Researcher: The target is a bacterial nitrile hydratase beta subunit domain-containing protein: MKYKNGDVVLVRVDSPVHHYRTPTYVQGKRGQVKVCHGAFPNPESLAHGGSGLPLKPLYQVEFDQTEIWASYKGPPTDKILVDIYEHWLNPAA

The starting design is a 66-residue minibinder: GKPPAIAPVPSDAITERDARRLARSIALVRAAVDAKGGGPLIVEIDPYVTETPEEAARLFLRRLNQ

A model of the two together, with the target as the first chain:
């Protein structure tokens, strides 16, 4: 488990030709790790007929809504939390 | 203050078009929170669940009214 609550991470920017579920609106954004849900089968492995192994940690990552949507009209304290696998994250800074 | 409203809004918004739909759904949820007295909003996205943002927003609004 590479990250813990409070760590600032940068979401990878990538458009692989295979199936992936890391939303484009968080790619390239900085977020803060809130919790690790545990390790789960890698969906990118499963999508290609693989075993899903090794298991990959899945994190809930917190972002400011104002950083995600240019036209956001809510207060600056509003958050969007997105589940992101460890291999889509890099340390920030 | 009022505790954050937590909206479990699943996302299949991989593309720019789908992201715009999600942004609109979040704005509707923000407006509903304002109508109920305001306070911070937290939106939770599980990209590995296939429910639409509209369905998730409807479920959130129902829970908020209970």
């Amino acid at each position: 488990m590479k990250y813990k609550n409070g760590d600032v991470v940068l979401v990878r920017v990538d458009s692989p030709v295979h199936h992936y579920r890391t939303p484009t609106y968080v790619q390239g954004k900085r977020g803060q790790v809130k919790v690790c849900h545990g390790a789960f089968p890698n969906p990118e492995s499963l999508a290609h007929g693989g075993s899903g192994l090794p298991l990959k940690p899945l994190y809930q990552v917190e972002f400011d809504q104002t950083e995600i949507w240019a036209s956001y009209k809510g207060p600056p304290t509003d958050k969007i939390l997105v589940d992101i696998y460890e291999h889509w994250l890099n340390p920030a800074a | 203050g009022k505790p954050p409203a937590i909206a479990p809004v699943p996302s299949d918004a991989i593309t720019e078009r789908d992201a715009r739909r999600l942004a609109r759904s979040i704005a509707l949820v923000r407006a509903a929170v304002d109508a109920k007295g305001g306070g911070p909003l937290i939106v939770e996205i599980d990209p590995y669940v296939t429910e639409t943002p509209e369905e998730a927003a409807r479920l959130f609004l129902r829970r908020l009214n209970q």

How does it sit?

Modeller: Every structure and outcome here is computed, and none comes from a binding measurement. The binder's second strand, Leu41 to Ile45, pairs with the target strand from Lys79 to Asp83. Its first helix rests against target Tyr25 and Trp69, with binder Arg30 forming a salt bridge to target Asp78. In the preceding loop, binder Ile14 meets target Arg21 and Thr24.

Researcher: With that design as the reference, what do the binder mutations Ala23→Glu + Tyr48→Ala do?

Modeller: Predicted binding is improved, and this becomes the reference. Glu23 lies against target Trp69, as alanine did, while Ala48 gives up the tyrosine's contacts with target Pro43 and Tyr85. Those contacts seem dispensable, but the gain has no evident explanation.

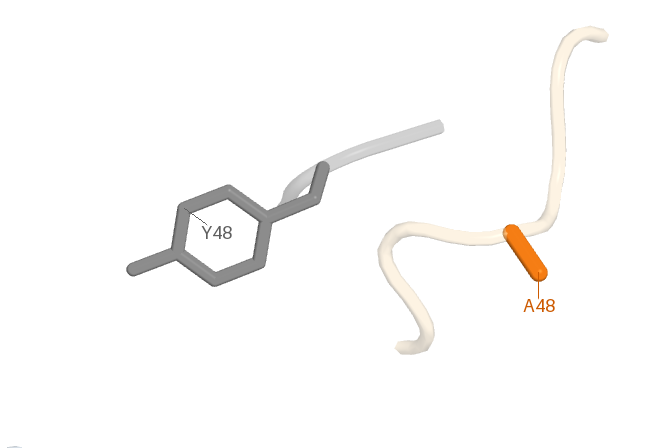
Tyr48→Ala, with the old binder overlaid on the new pose, the old side chain gray and the new orange; target residues, blue in close-ups, are too distant to appear here. Dashes in these pictures mark polar contacts in a single prediction; a bond that most other predictions lack is treated as absent in the text.

Researcher: What about Glu44→Val + Ile45→Met in the pairing strand?

Modeller: Predicted affinity rises sharply, and both mutations join the reference. Val44 offers target Leu81 a nonpolar neighbour in place of a charged one. Flexible Met45 keeps contact with target Ile80 and Val82 and adds packing against Leu81. The binder's loop also gains hydrogen bonds to target Thr24. A better hydrophobic fit is plausible, though the credit cannot be divided.

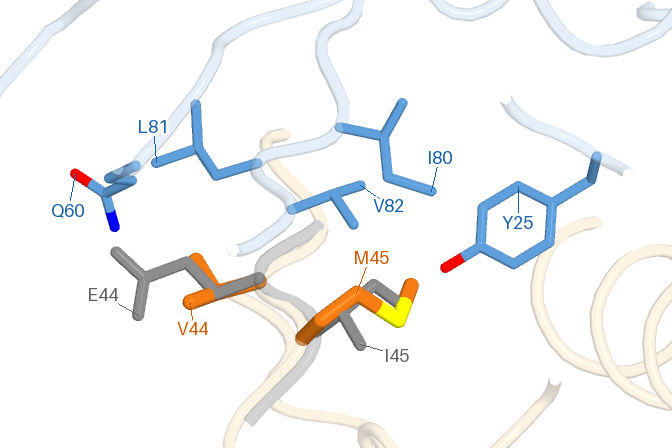
Glu44→Val + Ile45→Met, with target Tyr25, Gln60, Ile80, Leu81 and Val82.

Researcher: And Ala19→Ile + Leu41→Ile?

Modeller: Predicted binding is much weaker, so the reference stands. Ile19 still touches target Tyr25 and Trp69, and Ile41 keeps its backbone bonds while adding contact with target Asp78. However, the binder shifts and its loop loses the bonds to target Thr24. Extra bulk at position 19 may displace the helix.

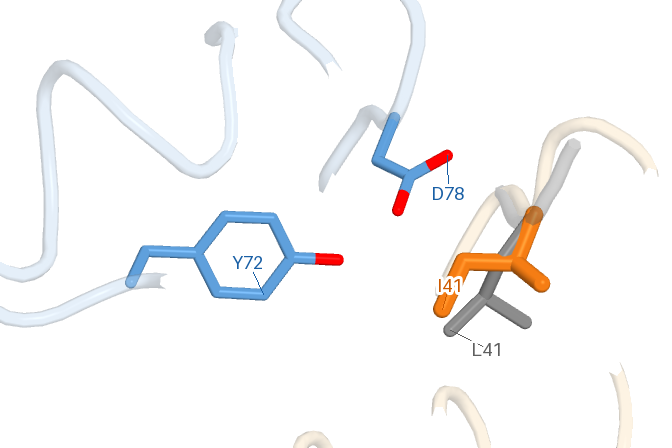
Leu41→Ile beside target Tyr72 and Asp78.

Researcher: How does Thr15→Ser + Arg30→Asn fare?

Modeller: Predicted affinity falls steeply, and the binder cannot be placed reliably. In the reference, Thr15 hydrogen-bonds to target Thr24, while Arg30 lies along target Gly74 and Pro75 and pairs with Asp78. Short, neutral asparagine cannot make that salt bridge, which may account for the loss.

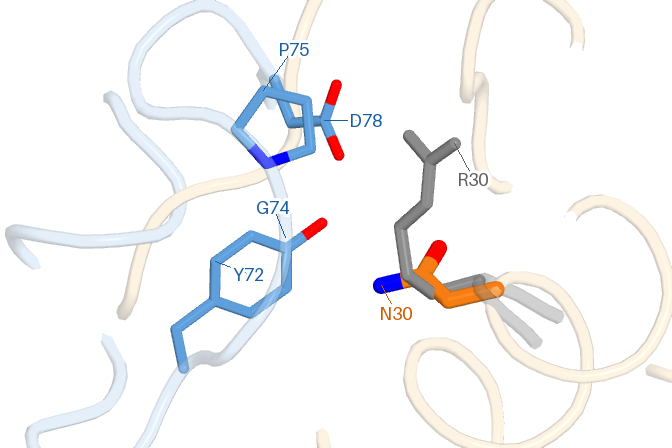
Arg30→Asn overlaid on the reference pose, near target Tyr72, Gly74, Pro75 and Asp78.

Researcher: What happens with Ile42→Thr + Pro47→His?

Modeller: Predicted binding is greatly reduced. Ile42 spans target Lys79 and Leu81, whereas the smaller, polar threonine reaches only Lys79. His47, like the proline, only grazes the target. The pose moves and binder Thr15 loses its bond to target Thr24. Thinner hydrophobic cover over the strand may contribute.

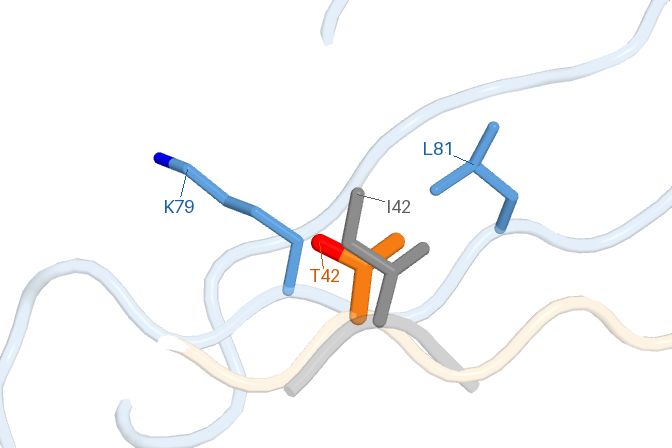
Ile42→Thr with target Lys79 and Leu81.

Researcher: What does the trial of Arg30→Leu + Val44→Ile show?

Modeller: Far weaker predicted binding, with no dependable pose. Leucine has no charge to offer target Asp78, so the lost salt bridge is again a suspect. The effect of a larger side chain against target Leu81 cannot be separated from it.

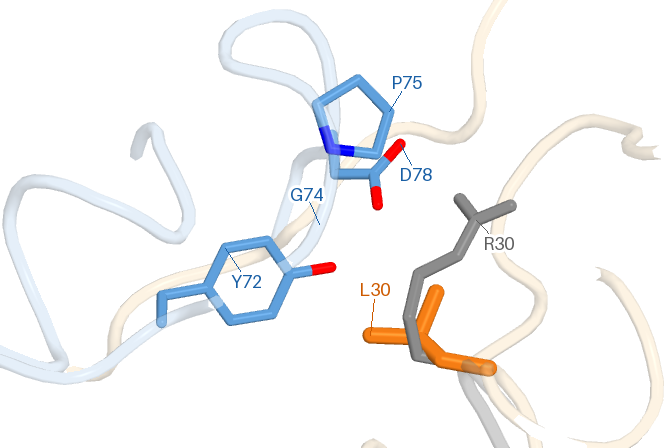
Arg30→Leu overlaid on the reference pose, near target Tyr72, Gly74, Pro75 and Asp78.

Researcher: And two aromatics, Arg30→Phe + Met45→Tyr?

Modeller: Predicted affinity falls a long way, and the placement is uncertain. Phenylalanine removes the charge facing target Asp78, and a rigid tyrosine ring may fit poorly where methionine follows target Ile80, Leu81 and Val82.

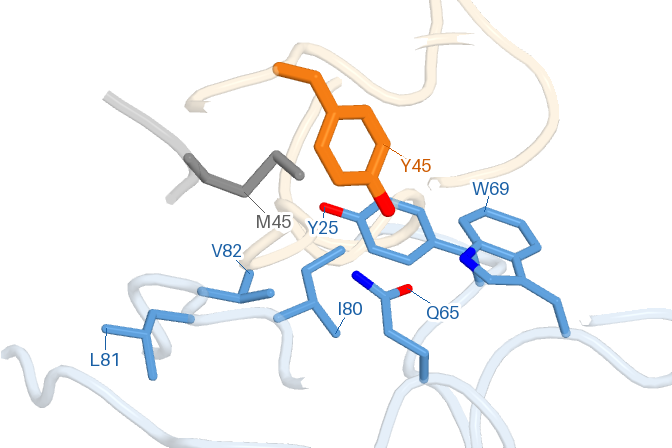
Met45→Tyr overlaid on the reference pose, with target residues including Tyr25, Trp69, Ile80 and Val82.

Researcher: What about Leu22→Phe + Ile26→Phe on the helix?

Modeller: Predicted binding is much reduced. Phe22 keeps target Tyr25 but loses Trp69, while Phe26 extends from target Trp69 to Tyr25 and Ile80. Binder Ala19 leaves target Tyr25, and bonds to target Thr24 pass from binder Ile14 to Ala13. The rings seem to disturb the surrounding fit despite their added contacts.

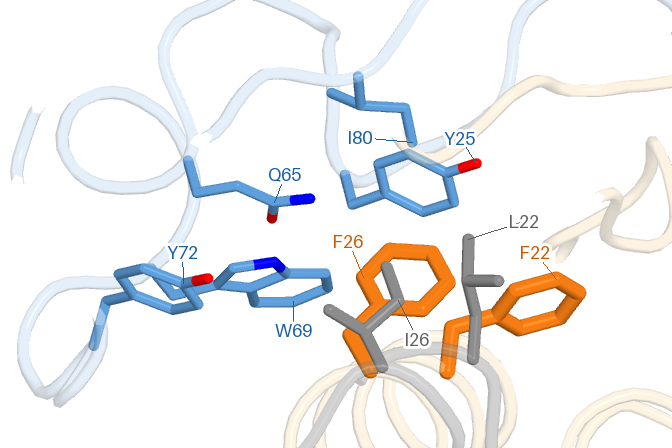
Leu22→Phe + Ile26→Phe among target Tyr25, Gln65, Trp69, Tyr72 and Ile80.

Researcher: How does Glu16→Leu + Ala19→Leu compare?

Modeller: It is predicted to bind far more weakly. Leu16 loses a faint contact with target Thr24, and Leu19 touches target Tyr25 but no longer Trp69. As with Ile19, the binder shifts and the loop's bonds to target Thr24 disappear, suggesting that position 19 has little spare room.

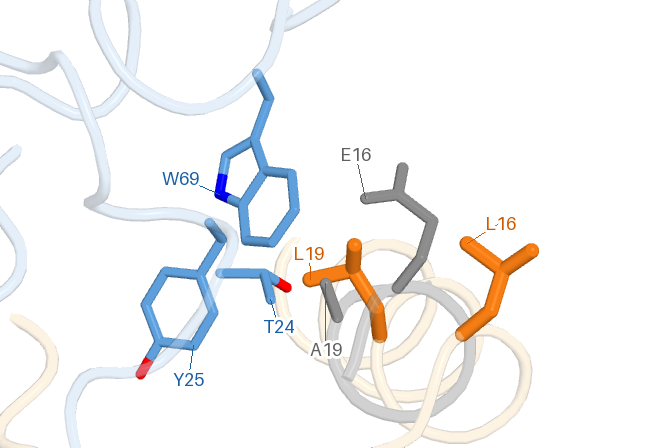
Glu16→Leu + Ala19→Leu with target Thr24, Tyr25 and Trp69.

Researcher: And Glu16→His + Val43→Leu?

Modeller: Predicted binding is essentially unchanged, so neither is kept. His16 gains packing and a hydrogen bond with target Thr24. Leu43 preserves the strand pairing and the contact with target Ile80. Elsewhere, gains and losses may cancel: target Ile80, for example, picks up binder Val9 but loses binder Met45.

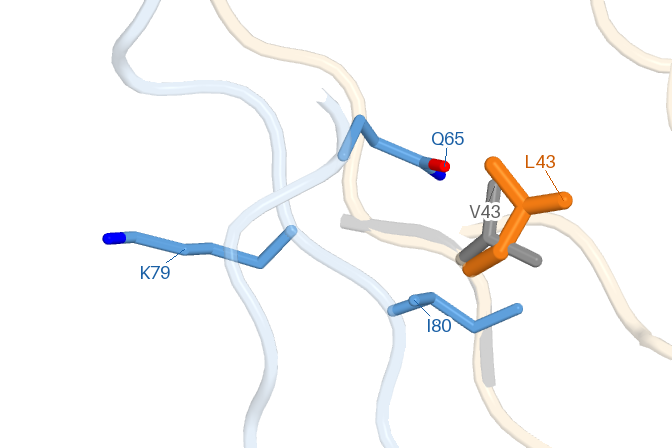
Val43→Leu beside target Gln65, Lys79 and Ile80.

Researcher: What comes of Glu23→Tyr + Met45→Ile?

Modeller: A large fall in predicted affinity. Tyr23 keeps target Trp69, adds Tyr72 and bonds to the backbone of Ser71. Ile45 touches the same residues as methionine, while binder Thr15 loses its bond to target Thr24. The contacts explain little, though the result fits a preference for methionine at position 45.

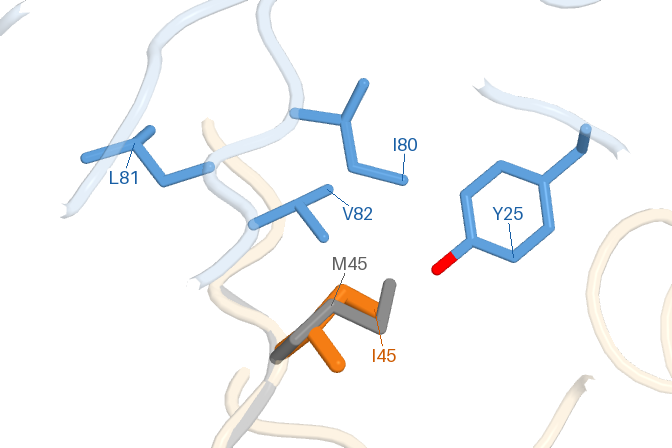
Met45→Ile with target Tyr25, Ile80, Leu81 and Val82.

Researcher: What about Ile14→Leu + Leu41→Tyr?

Modeller: Predicted binding is far weaker, and no trustworthy pose emerges. Both original residues make backbone-mediated bonds, Ile14 with target Thr24 and Leu41 with target Asp78 and Lys79. Differently shaped side chains could unsettle either anchor.

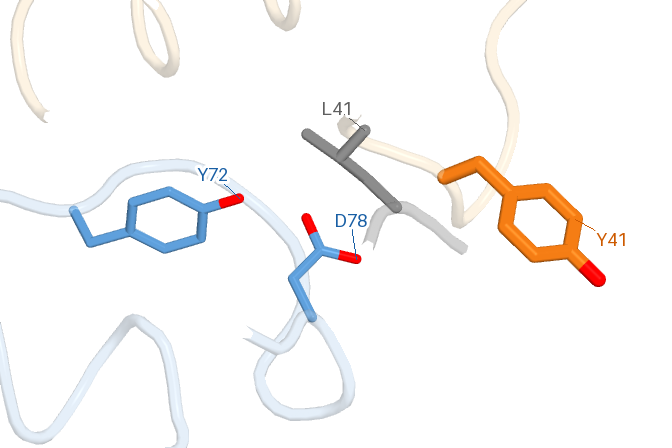
Leu41→Tyr overlaid on the reference pose, beside target Tyr72 and Asp78.

Researcher: How does Ile14→Thr + Glu16→Ser do?

Modeller: Predicted binding is reduced. Thr14 only brushes target Pro23 and Thr24, and binder positions 14 and 15 both lose their hydrogen bonds to the latter. Ser16 remains as peripheral as the glutamate. Isoleucine may help hold the loop in bonding position.

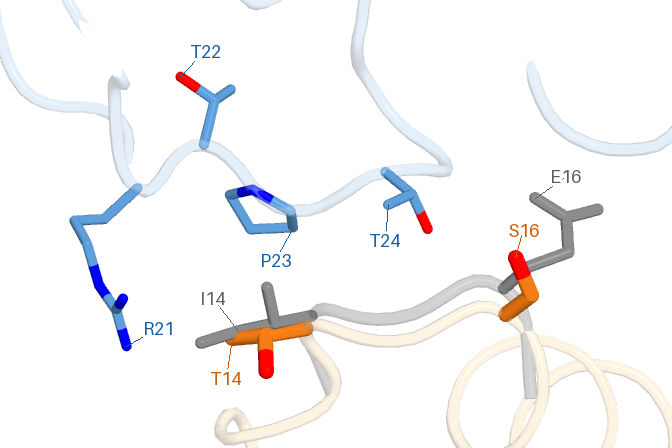
Ile14→Thr + Glu16→Ser with target Arg21, Thr22, Pro23 and Thr24.

Researcher: And Ile14→Val + Glu16→Gln, at the same positions?

Modeller: Predicted affinity falls here too. Val14 rests on target Pro23 and Gln16 skims target Thr24, but the same hydrogen bonds vanish. Valine is nonpolar and branched like isoleucine, so exact size and shape may matter here.

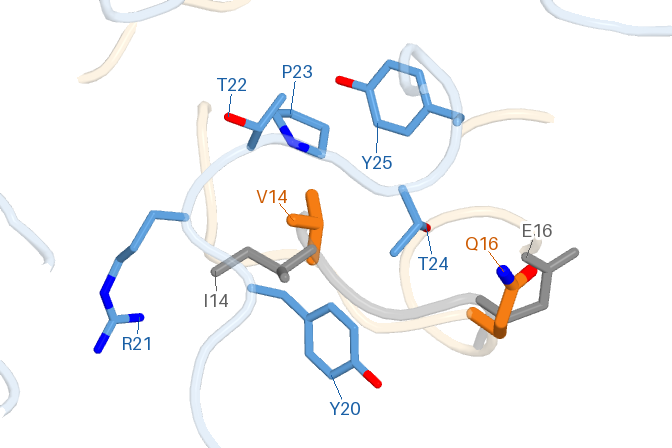
Ile14→Val + Glu16→Gln alongside target Tyr20 through Tyr25.

Researcher: What does Arg30→Lys + Ile42→Val give?

Modeller: Greatly reduced predicted binding, without a reliable pose. Lysine keeps the charge but lacks arginine's reach and flat guanidinium group for engaging target Asp78. Valine offers less surface to target Lys79 and Leu81. Either could be responsible, conservative as both look.

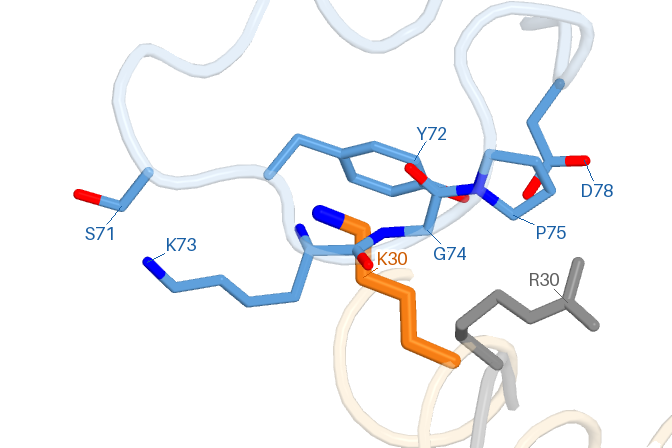
Arg30→Lys overlaid on the reference pose, with target Ser71 through Pro75 and Asp78.

Researcher: What about Ala13→Trp + Leu22→Trp?

Modeller: Predicted binding is much weaker. Trp13 hardly reaches the target, much like the alanine. Trp22 keeps target Trp69 but loses Tyr25, and binder Ala19 parts from target Trp69. Like phenylalanine, tryptophan seems unable to bridge both target rings as leucine does.

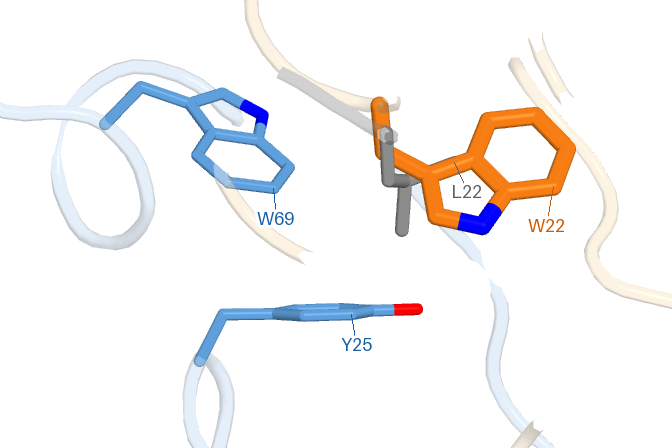
Leu22→Trp with target Tyr25 and Trp69.

Researcher: And Pro40→Lys + Val43→Glu?

Modeller: Predicted affinity drops steeply, leaving the binder's position unresolved. Pro40 only grazes target Asp78, but Val43 sits in the middle of the paired strand against target Ile80. Burying a carboxylate there is probably costly, and losing proline may also loosen the preceding loop.

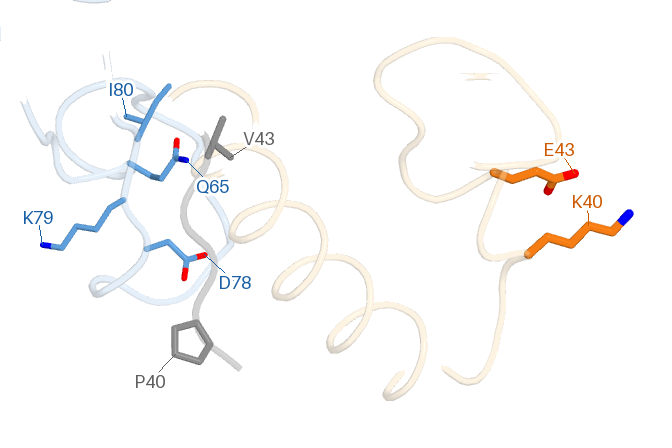
Pro40→Lys + Val43→Glu overlaid on the reference pose, with target Gln65, Asp78, Lys79 and Ile80.

Researcher: How does Ala13→Val + Leu22→Gln fare?

Modeller: Predicted binding is weaker. Val13 settles against target Tyr25, but polar Gln22 holds neither target Tyr25 nor Trp69, and the loop's bonds to target Thr24 are lost. That aromatic patch appears to need a hydrophobic partner at binder position 22.

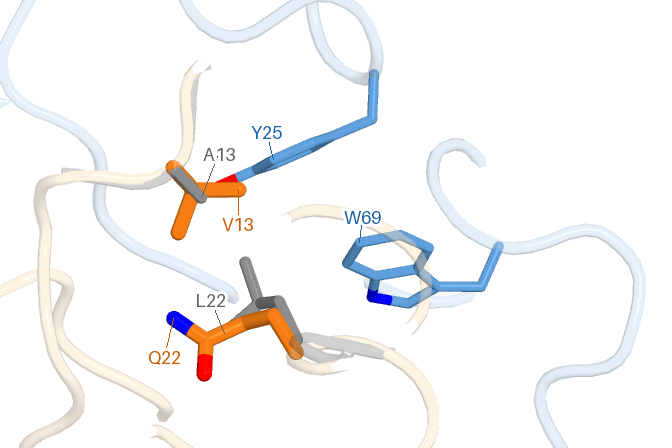
Ala13→Val + Leu22→Gln with target Tyr25 and Trp69.

Researcher: What happens with Val9→Phe + Arg58→Glu?

Modeller: Predicted affinity rises, making this the reference. Position 9 is in the binder's first strand and 58 in its second helix, and neither has a lasting target contact before or after. An effect on the binder's own fold is possible, but the contacts do not explain the gain.

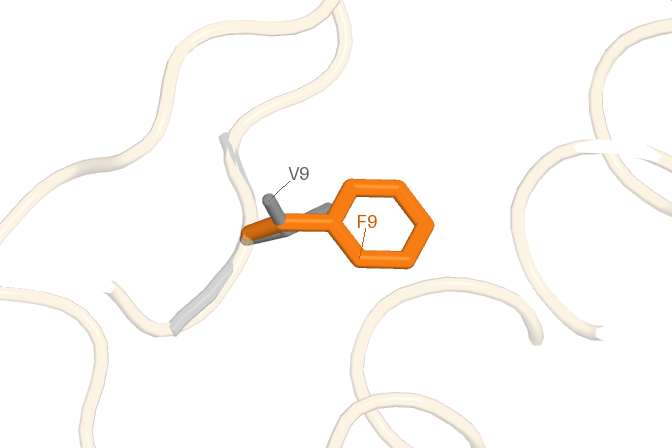
Val9→Phe, with no target residue near enough to be drawn.

Researcher: Which design ranks highest overall?

Modeller: The one carrying Val9→Phe + Ala23→Glu + Glu44→Val + Ile45→Met + Tyr48→Ala + Arg58→Glu. Its interface is modelled with confidence, and its predicted binding is far stronger than that of the start.

Its sequence is: GKPPAIAPFPSDAITERDARRLERSIALVRAAVDAKGGGPLIVVMDPAVTETPEEAAELFLRRLNQ

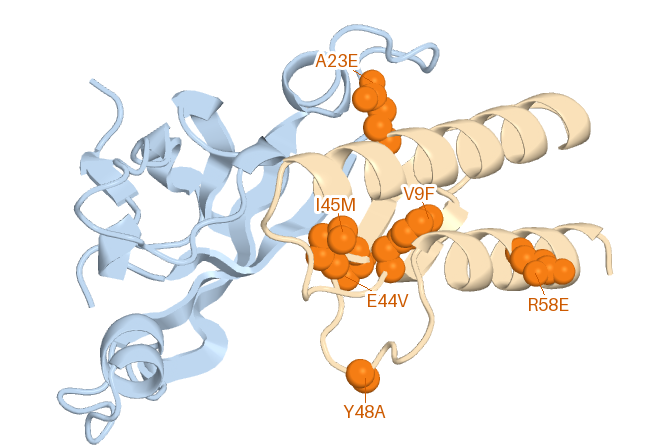
The whole final complex, with the target pale blue, the binder pale orange and side chains that differ from the start as orange spheres.

Researcher: So what does this target want from a binder?

Modeller: Since the mutations come in pairs, preferences at single positions are inferences. The predictions favor a hydrophobic strand paired with target Lys79 to Leu81: Leu41, Ile42, valine or leucine at 43, and Val44 together with Met45. On the binder's helix, they favor small Ala19 and aliphatic Leu22 and Ile26 against the patch formed by target Tyr25 and Trp69, plus Arg30 reaching target Asp78. In the binder's loop, they favor Ile14 and Thr15, hydrogen-bonded to target Thr24.

They argue against polar side chains at binder positions 42 to 44, extra bulk at 19, rings at 22, 26, 41 or 45, and glutamine at 22. Replacing Ile14 or Arg30 is also best avoided, since even close chemical relatives appear only in variants with weaker predicted binding.